# Mutating a nanobody against an alpha/beta fold hydrolase

The target is an alpha/beta fold hydrolase from Actinomycetes.

Target sequence: DQHPMLAGMPAVGRFLDALGLPSVDIIGNSMGGMIGAQFAIAQPDRVRRLVTVGGIGRNILSPAPGEGIKLLQDFTEEPSRERLEAWLQSMVFDPATVTDQMREDRWEQATEPDTLASARLMYSRAAMEFGLAMQDKSEKRPLWADLHRIKAKTLITWGRDDRVSPVDMALLPMRTIPDVEVHVFPNCGHWVMIEQREAWERVVHEFLTRD

Starting nanobody, numbered sequentially rather than by an antibody scheme: EVQLVESGGGLVQPGGSLRLSCAASGRTSSINYMAWFRQAPGQEREFVAGIRVSTDRTLYADSVRGRFTNSRDNSKNTLYLQMNSLRAEDTAVYYCAATERTPFGGGFIRIVVRYWGQGTLVTVSS

Predicted complex (target, then binder):
Amino acid sequence: DQHPMLAGMPAVGRFLDALGLPSVDIIGNSMGGMIGAQFAIAQPDRVRRLVTVGGIGRNILSPAPGEGIKLLQDFTEEPSRERLEAWLQSMVFDPATVTDQMREDRWEQATEPDTLASARLMYSRAAMEFGLAMQDKSEKRPLWADLHRIKAKTLITWGRDDRVSPVDMALLPMRTIPDVEVHVFPNCGHWVMIEQREAWERVVHEFLTRD
Amino acid sequence: EVQLVESGGGLVQPGGSLRLSCAASGRTSSINYMAWFRQAPGQEREFVAGIRVSTDRTLYADSVRGRFTNSRDNSKNTLYLQMNSLRAEDTAVYYCAATERTPFGGGFIRIVVRYWGQGTLVTVSS
């Protein structure tokens, strides 16, 4: 599997074609929510329903980048166990959610040389500053300007206390996606599907199965 | 592809019991959720009972809670619905459904597909 930021929206289409799937529902987590929305805009007949978990939209009230992104940048630029811990804690509401197994798993994954190199290409301060400068000069519309083109019935889910993608980011898609619902989980950070697993599954199940 | 075949429907008197089966075949390893729905004549299809495959945690509609039991035989990829204390209002075609979620892009995206069985008729009549 390719990292969604590296593969982008066209990889979704190629994947569906390879599986012979003309139309599907999509659940997109964080960056995957942005890619899922892009796909739903580009190929609206291929997406019946779209579910996102944070990540879609744009900061309206809060500064960009969010605290969790800054901490990821710190970690990516100079990995250390201290910086990993700071970043992991920024991902969740309840500090106890971060287990020793998570710390070890994330350390191994995040410091693998190819993974770290890719993360630096995406998240370093220089990379993010470059991307913003290129977007300012681009003739292409930003994602947030085209959300009104999404035809898929959409459910946006979000942790109220998300320090990576602050909840105010949901306000823009809430106002612009034509057929949208938003569900915000209290006492919940960025990792909604871990922190509020049962409640999230219940909400998503109902949304995907209602007529 | 996932195929679902329901069986066990039939005619039963009020207060009686039936056990429905839904045999799943094909690419079943990717199924994350299975459920029973029912549709009475002239009504919309409604949820009856669901089970999350990874945990066997079950969910029931209020109208059947305490009377119906949803269970699964992992070795045969078969979902069961034990229906006790049946009432006339339980008369419907019962459908099995399965949801496949396929991770993509390091798990940031999941592609969701739903499959339906053909249905099995349950008639509760004196």
């Amino acid at each position: 599997d390719q990292h969604p930021m590296l593969a982008g929206m066209p990889a979704v289409g190629r994947f569906l074609d390879a599986l012979g799937l003309p139309s599907v529902d999509i659940i997109g987590n964080s960056m995957g929510g942005m890619i899922g929305a892009q796909f739903a805009i580009a190929q609206p007949d291929r997406v019946r329903r779209l579910v996102t978990v944070g990540g879609i939209g744009r900061n309206i009230l809060s500064p960009a980048p969010g605290e969790g992104i800054k901490l990821l940048q710190d970690f990516t630029e100079e990995p250390s166990r201290e910086r990993l811990e700071a970043w992991l804690q920024s991902m969740v509401f309840d500090p106890a959610t971060v287990t020793d197994q998570m710390r070890e798993d994330r350390w191994e994954q995040a410091t693998e040389p190819d993974t770290l190199a890719s993360a630096r290409l995406m998240y370093s301060r220089a990379a993010m500053e470059f991307g913003l400068a290129m977007q300012d000069k681009s003739e292409k519309r930003p994602l947030w300007a085209d959300l009104h083109r999404i035809k898929a019935k959409t459910l946006i889910t979000w942790g109220r206390d998300d320090r990576v993608s602050p909840v105010d980011m949901a306000l823009l898609p809430m106002r612009t996606i034509p057929d949208v619902e938003v569900h915000v989980f209290p006492n919940c950070g960025h990792w909604v599907m871990i922190e509020q697993r049962e409640a999230w599954e219940r909400v998503v199940h109902e949304f995907l199965t209602r007529d | 592809e996932v195929q679902l075949v329901e069986s066990g429907g039939g005619l039963v008197q009020p207060g009686g019991s039936l056990r429905l089966s839904c045999a799943a075949s094909g690419r079943t390893s990717s199924i994350n959720y299975m459920a029973w729905f029912r549709q009475a004549p002239g009504q919309e299809r409604e949820f009856v009972a669901g089970i999350r495959v990874s945990t066997d945690r079950t969910l029931y509609a209020d109208s059947v809670r305490g009377r119906f039991t949803n269970s699964r035989d992992n070795s045969k990829n078969t979902l069961y619905l034990q229906m006790n204390s049946l009432r006339a209002e339980d008369t419907a075609v019962y459908y099995c459904a399965a949801t496949e979620r396929t991770p993509f892009g390091g798990g940031f995206i999941r592609i969701v597909v739903r499959y339906w069985g053909q249905g099995t008729l349950v008639t509760v009549s004196s």

All structures here, and all verdicts on whether a mutation strengthens, weakens or maintains binding, are computed rather than measured.

1. What does R110G/R114Y do in the binder's CDR3 loop? The candidate ranks far lower than the starting design, which remains the current lead. Arg110 has a backbone hydrogen bond with target Ile27, and Arg114 rests against target Thr209. The mutant cannot be placed reliably. Glycine may make the paired backbone too flexible, but neither mutation is tested alone.

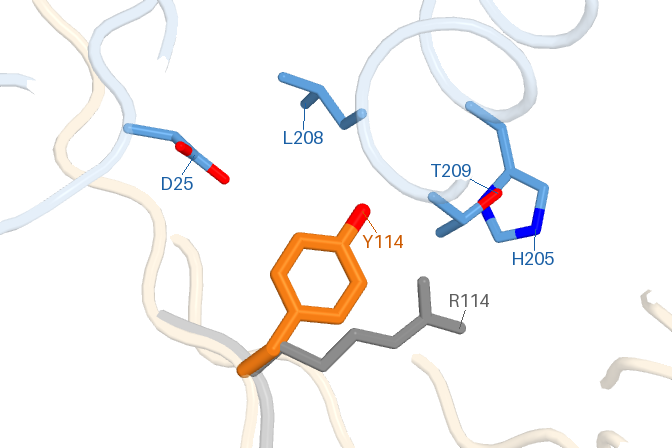
R114Y near target Leu208 and Thr209, with the old side chain gray, the new one orange and target residues blue. Only one of the repeated predictions is pictured each time, with dashes for its possible hydrogen bonds; the text counts only contacts that most of the models share.

2. How does F104L/I111L/V112A fare? Predicted affinity decreases sharply. In the current lead, Phe104 meets target Ala11, Val12 and Phe15; Ile111 sits among target Phe15, Leu16, Val24 and Ile26; and Val112 touches target Asp25, Ile27 and Leu208. Reshaping so much hydrophobic packing may spoil the fit, though no dependable model shows how.

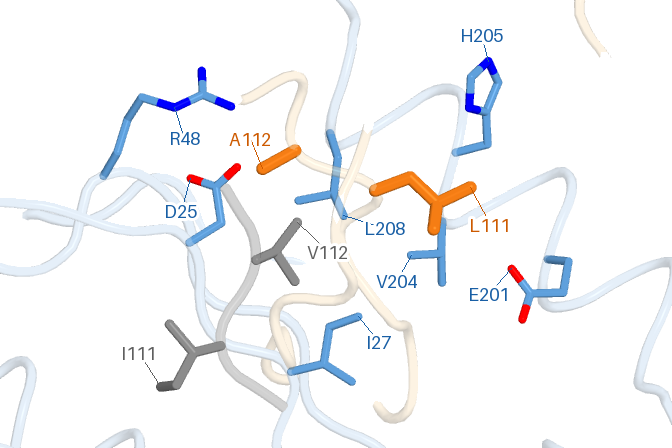
I111L/V112A overlaid on the earlier pose, near target Asp25, Ile27 and Leu208.

3. What follows from Y33E/E100V? This candidate ranks higher and becomes the current lead. In CDR1, Glu33 keeps the tyrosine's hydrogen bond to target His205, but gives up its packing and lies near the like-charged target Glu201. Binder position 100 has no stable contact before or after, so the contacts do not explain the gain.

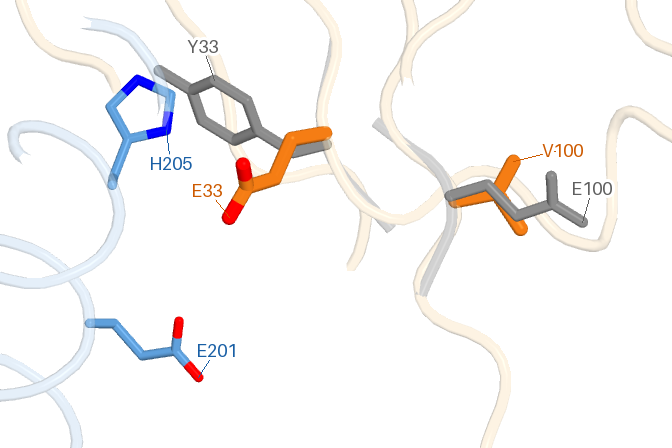
Y33E/E100V, shown with target Glu201 and His205.

4. Where does F104L/R114F rank? Far lower, so it is set aside. It replaces the ring lying against target Ala11, Val12 and Phe15, along with an arginine that touches target Thr209 and hydrogen-bonds to the backbone of target Leu208. With no trustworthy pose for the mutant, the cause stays open.

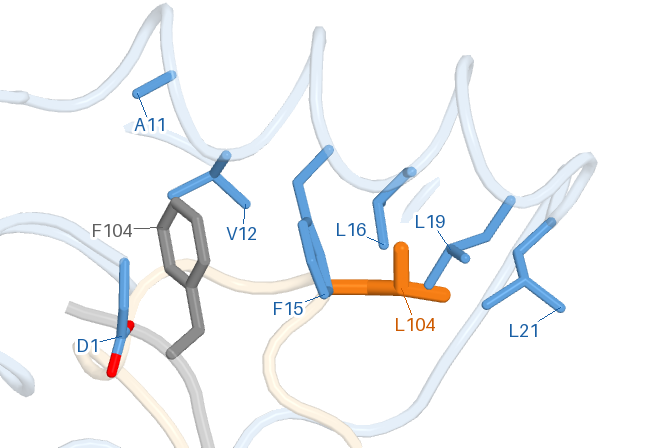
F104L overlaid on the earlier pose, beside target Ala11, Val12 and Phe15.

5. What about F104L/G105L/R110Y? Predicted affinity increases, and all three mutations carry forward. Leu104 still meets target Val12 and Phe15. Where Gly105 only grazed target Pro4, Leu105 reaches target Gly8 and Ile35. Tyr110 keeps the backbone bond to target Ile27 and also leans on that residue. Added nonpolar contact plausibly helps, although no single mutation can take the credit.

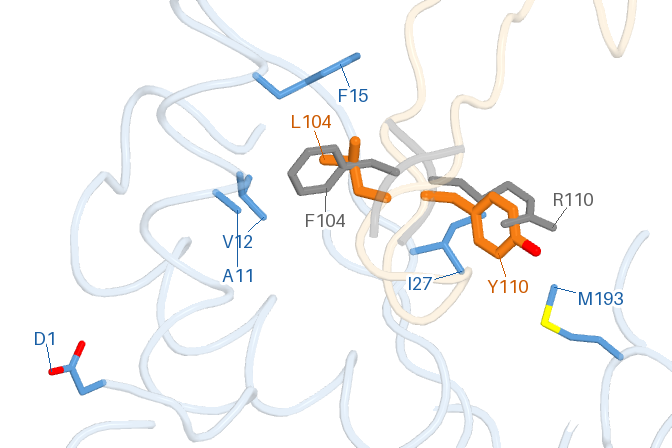
F104L/R110Y, with target Val12, Phe15 and Ile27.

6. How does R101L/T102F compare? It ranks higher and takes over as the current lead. Leu101 has no lasting contact, giving up the arginine's packing against target Ile27 and its salt bridge to target Glu201. Phe102 spans target Phe15 and Leu19, where threonine met only Phe15. Covering more of this hydrophobic helix face may outweigh the lost bridge.

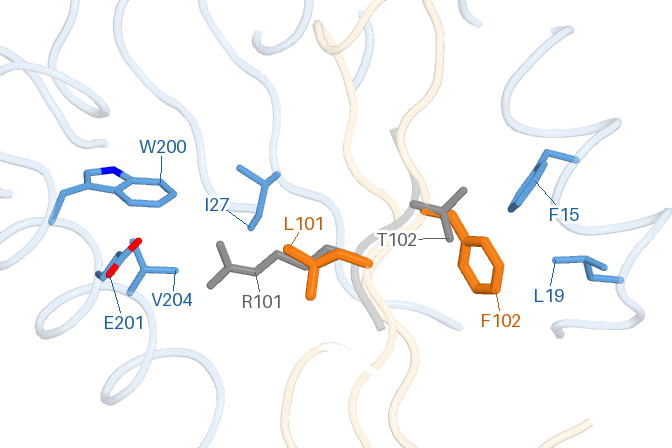
R101L/T102F, with target Phe15, Leu19, Ile27 and Glu201.

7. What is the effect of V113A/R114F? Predicted affinity decreases greatly, and the current lead stands. Ala113 loses the valine's contact with target Leu21. Phe114 removes a positive charge near target Arg48, but only brushes that residue and target Asp25 and Leu208. The lost hydrophobic contact is a plausible cause.

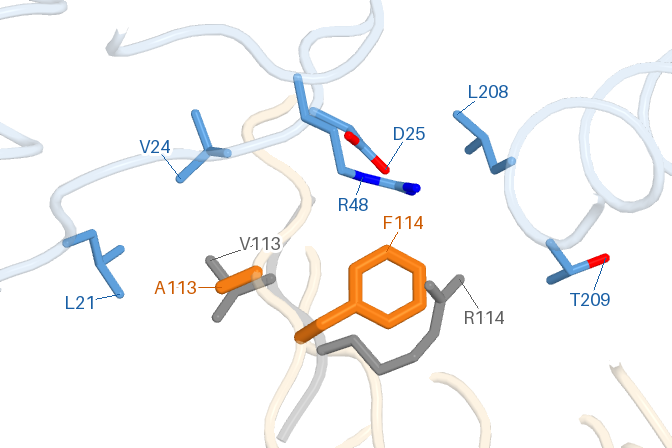
V113A/R114F, with target Leu21, Asp25, Arg48 and Leu208.

8. How does F108T/V113F do? It ranks far below the current lead. Phe108 lies against target Met31 and shares a backbone bond with target Asn29, while Val113 meets target Leu21. Threonine may be too small at one site, or phenylalanine too bulky at the other, but the mutant's placement is too uncertain to tell.

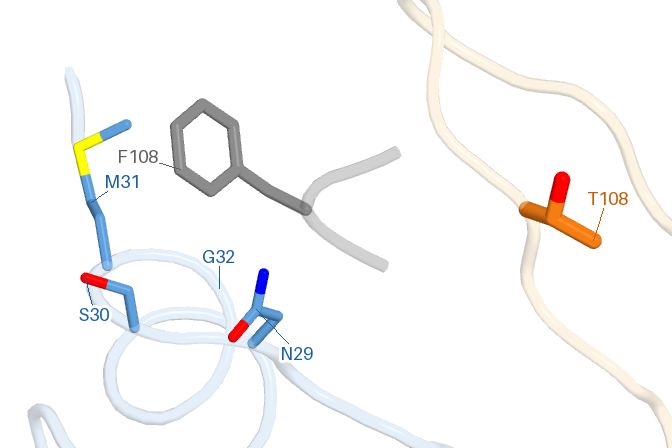
F108T overlaid on the earlier pose, near target Asn29 and Met31.

9. What comes of T99I/Y110R/R114F? Predicted affinity increases, making this the current lead. Binder position 99 has no persistent contact either way, and the restored Arg110 keeps the backbone bond to target Ile27. Phe114 settles against target Leu208, replacing a like charge near target Arg48. That exchange may help here, with Val113 intact, but R114F also appears in candidates 4 and 7 and is never isolated.

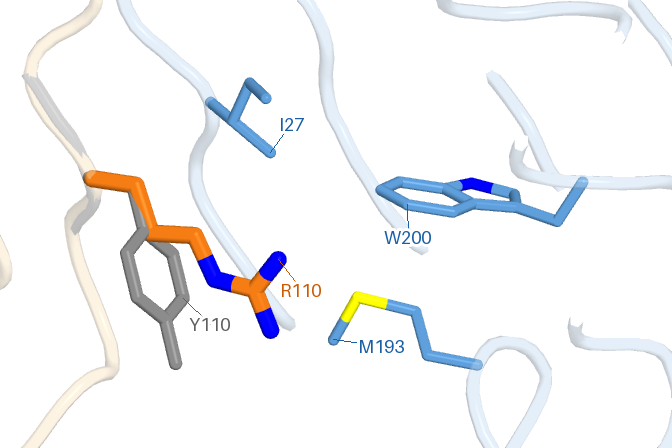
Y110R, with target Ile27, Met193 and Trp200.

10. Where does I111M/F114G land? It ranks much lower and is dropped. Glycine removes the ring that meets target Leu208, and flexible methionine may fit less snugly than branched isoleucine among target Phe15, Leu16, Val24 and Ile26. Both ideas rest on the old contacts, since no reliable pose emerges.

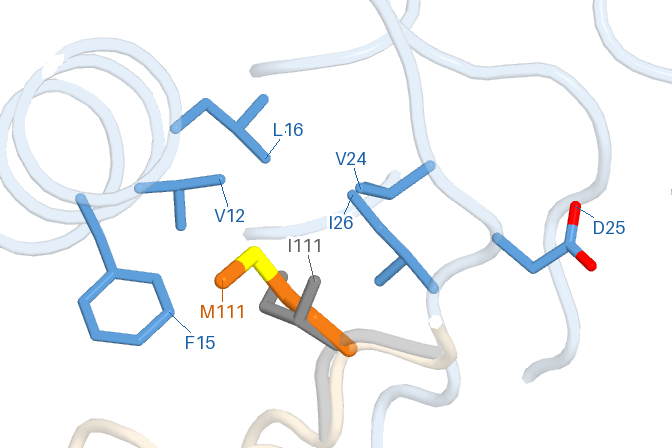
I111M among target Phe15, Leu16, Val24 and Ile26.

11. What happens with R52A/F108Y/V112L? A large decrease in predicted affinity leaves the current lead in place. The binder adopts a different pose. In CDR2, Ala52 loses the salt bridge to target Glu201, while Tyr108 no longer holds target Asn29 or Met31. Leu112 forms backbone bonds with target Asp25 and Ile27, but its packing shifts from those residues and target Leu208 to target Val24. Any of these changes could contribute.

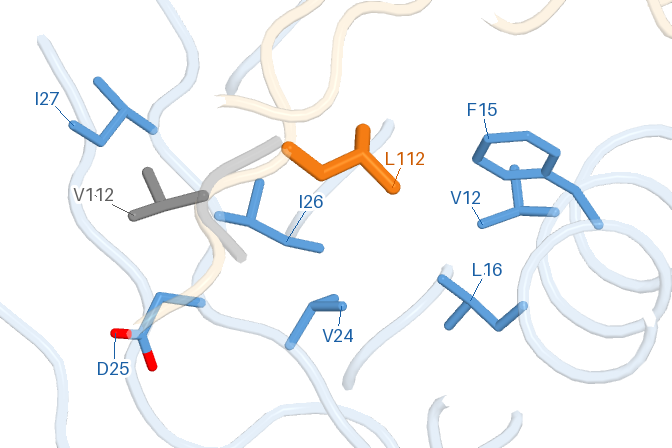
V112L, with target Val24, Asp25 and Ile27.

12. How does L104N/I111Y rank? Far lower, and neither mutation is kept. Polar asparagine replaces a leucine facing target Val12 and Phe15, and bulky tyrosine replaces the isoleucine nestled between the target's helix and strand. Both seem poorly suited to these nonpolar sites, though the new contacts cannot be modelled with confidence.

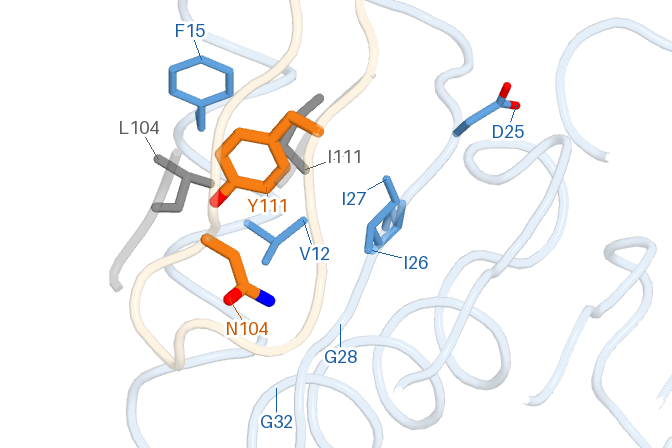
L104N/I111Y overlaid on the earlier pose, near target Val12, Phe15 and Ile26.

13. What does V112H/F114H change? Predicted affinity decreases steeply. His112 keeps the backbone bond to target Asp25 and still touches target Ile27 and Leu208. His114 trades packing against Leu208 for a hydrogen bond to Asp25. Elsewhere, binder Glu33 and Leu59 lose their packing against target His205, as does binder Phe47 against target Thr209. The new bond apparently cannot compensate.

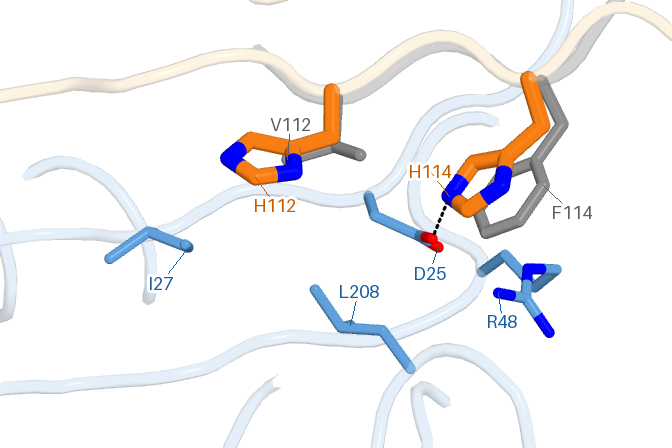
V112H/F114H, with target Asp25, Ile27 and Leu208.

14. And F108T/F114N? The candidate ranks far lower than the current lead. Thr108 retains the backbone bond to target Asn29 but loses target Met31, and Asn114 merely skims target Leu208, where the ring had rested. The same packing against target His205 and Thr209 disappears as in candidate 13. Backbone pairing seems insufficient without side-chain support.

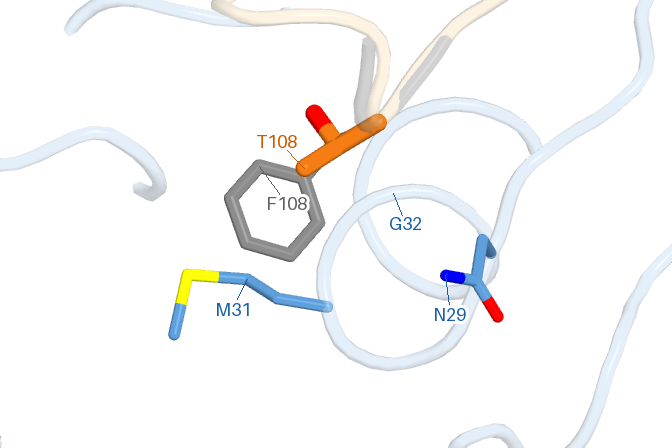
F108T beside target Asn29, Met31 and Gly32.

15. What results from F102L/V112A/V113H? Predicted affinity decreases by a wide margin. Leu102 keeps target Phe15 but no longer reaches target Leu19. Ala112 holds its backbone bond while losing the valine's packing against target Asp25, Ile27 and Leu208. His113 still meets target Leu21, though with a more polar side chain. Thinner hydrophobic coverage is a likely explanation.

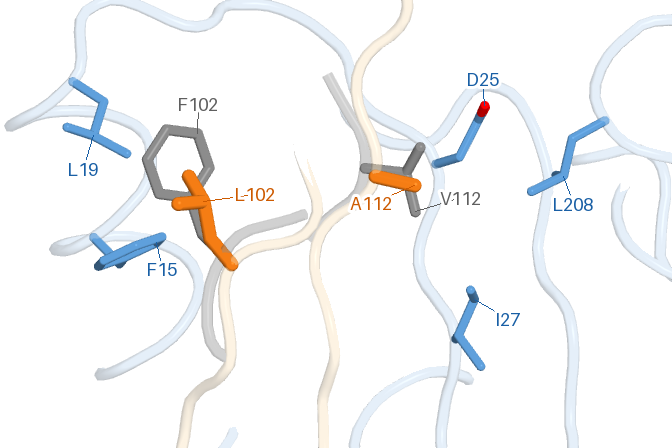
F102L/V112A, with target Phe15, Leu19, Ile27 and Leu208.

The best design overall is candidate 9, which ranks far higher than the start and has a confidently predicted interface. It carries Y33E/T99I/E100V/R101L/T102F/F104L/G105L/R114F.

Final sequence: EVQLVESGGGLVQPGGSLRLSCAASGRTSSINEMAWFRQAPGQEREFVAGIRVSTDRTLYADSVRGRFTNSRDNSKNTLYLQMNSLRAEDTAVYYCAAIVLFPLLGGFIRIVVFYWGQGTLVTVSS

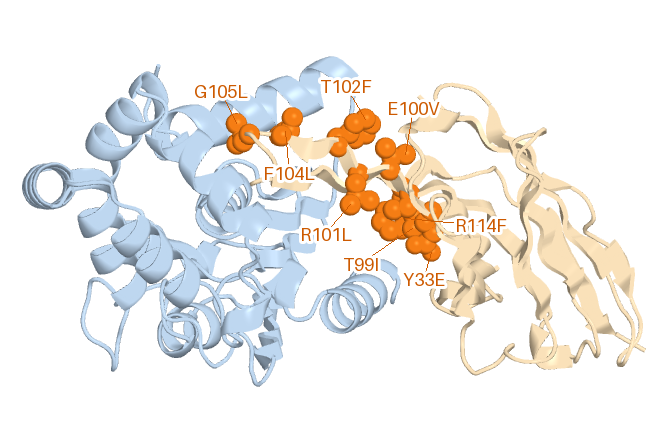
The final complex, with the target pale blue, the binder pale orange and side chains that differ from the start as orange spheres.

The predictions favor a CDR3 whose backbone at positions 108, 110 and 112 pairs with target Asn29, Ile27 and Asp25, surrounded by hydrophobic side chains. These are Phe108 on target Met31, Ile109 and Ile111 between the target's strand and helices, Val112 on target Ile27, Val113 on target Leu21, and Phe114 on target Leu208. Position 110 accommodates arginine or tyrosine.

They also favor nonpolar cover for the target helix from Gly8 to Leu19, supplied by binder Phe102, Leu104 and Leu105. Outside CDR3, the best design keeps Arg52 bridged to target Glu201, Glu33 hydrogen-bonded to target His205, and framework Phe37 and Phe47 against target Thr209.

The predictions disfavor candidates that shrink the hydrophobic side chains or make them polar, and every candidate that replaces binder Phe108, Ile111, Val112 or Val113 ranks far lower. Because the mutations always come in groups, these preferences are inferred from combinations.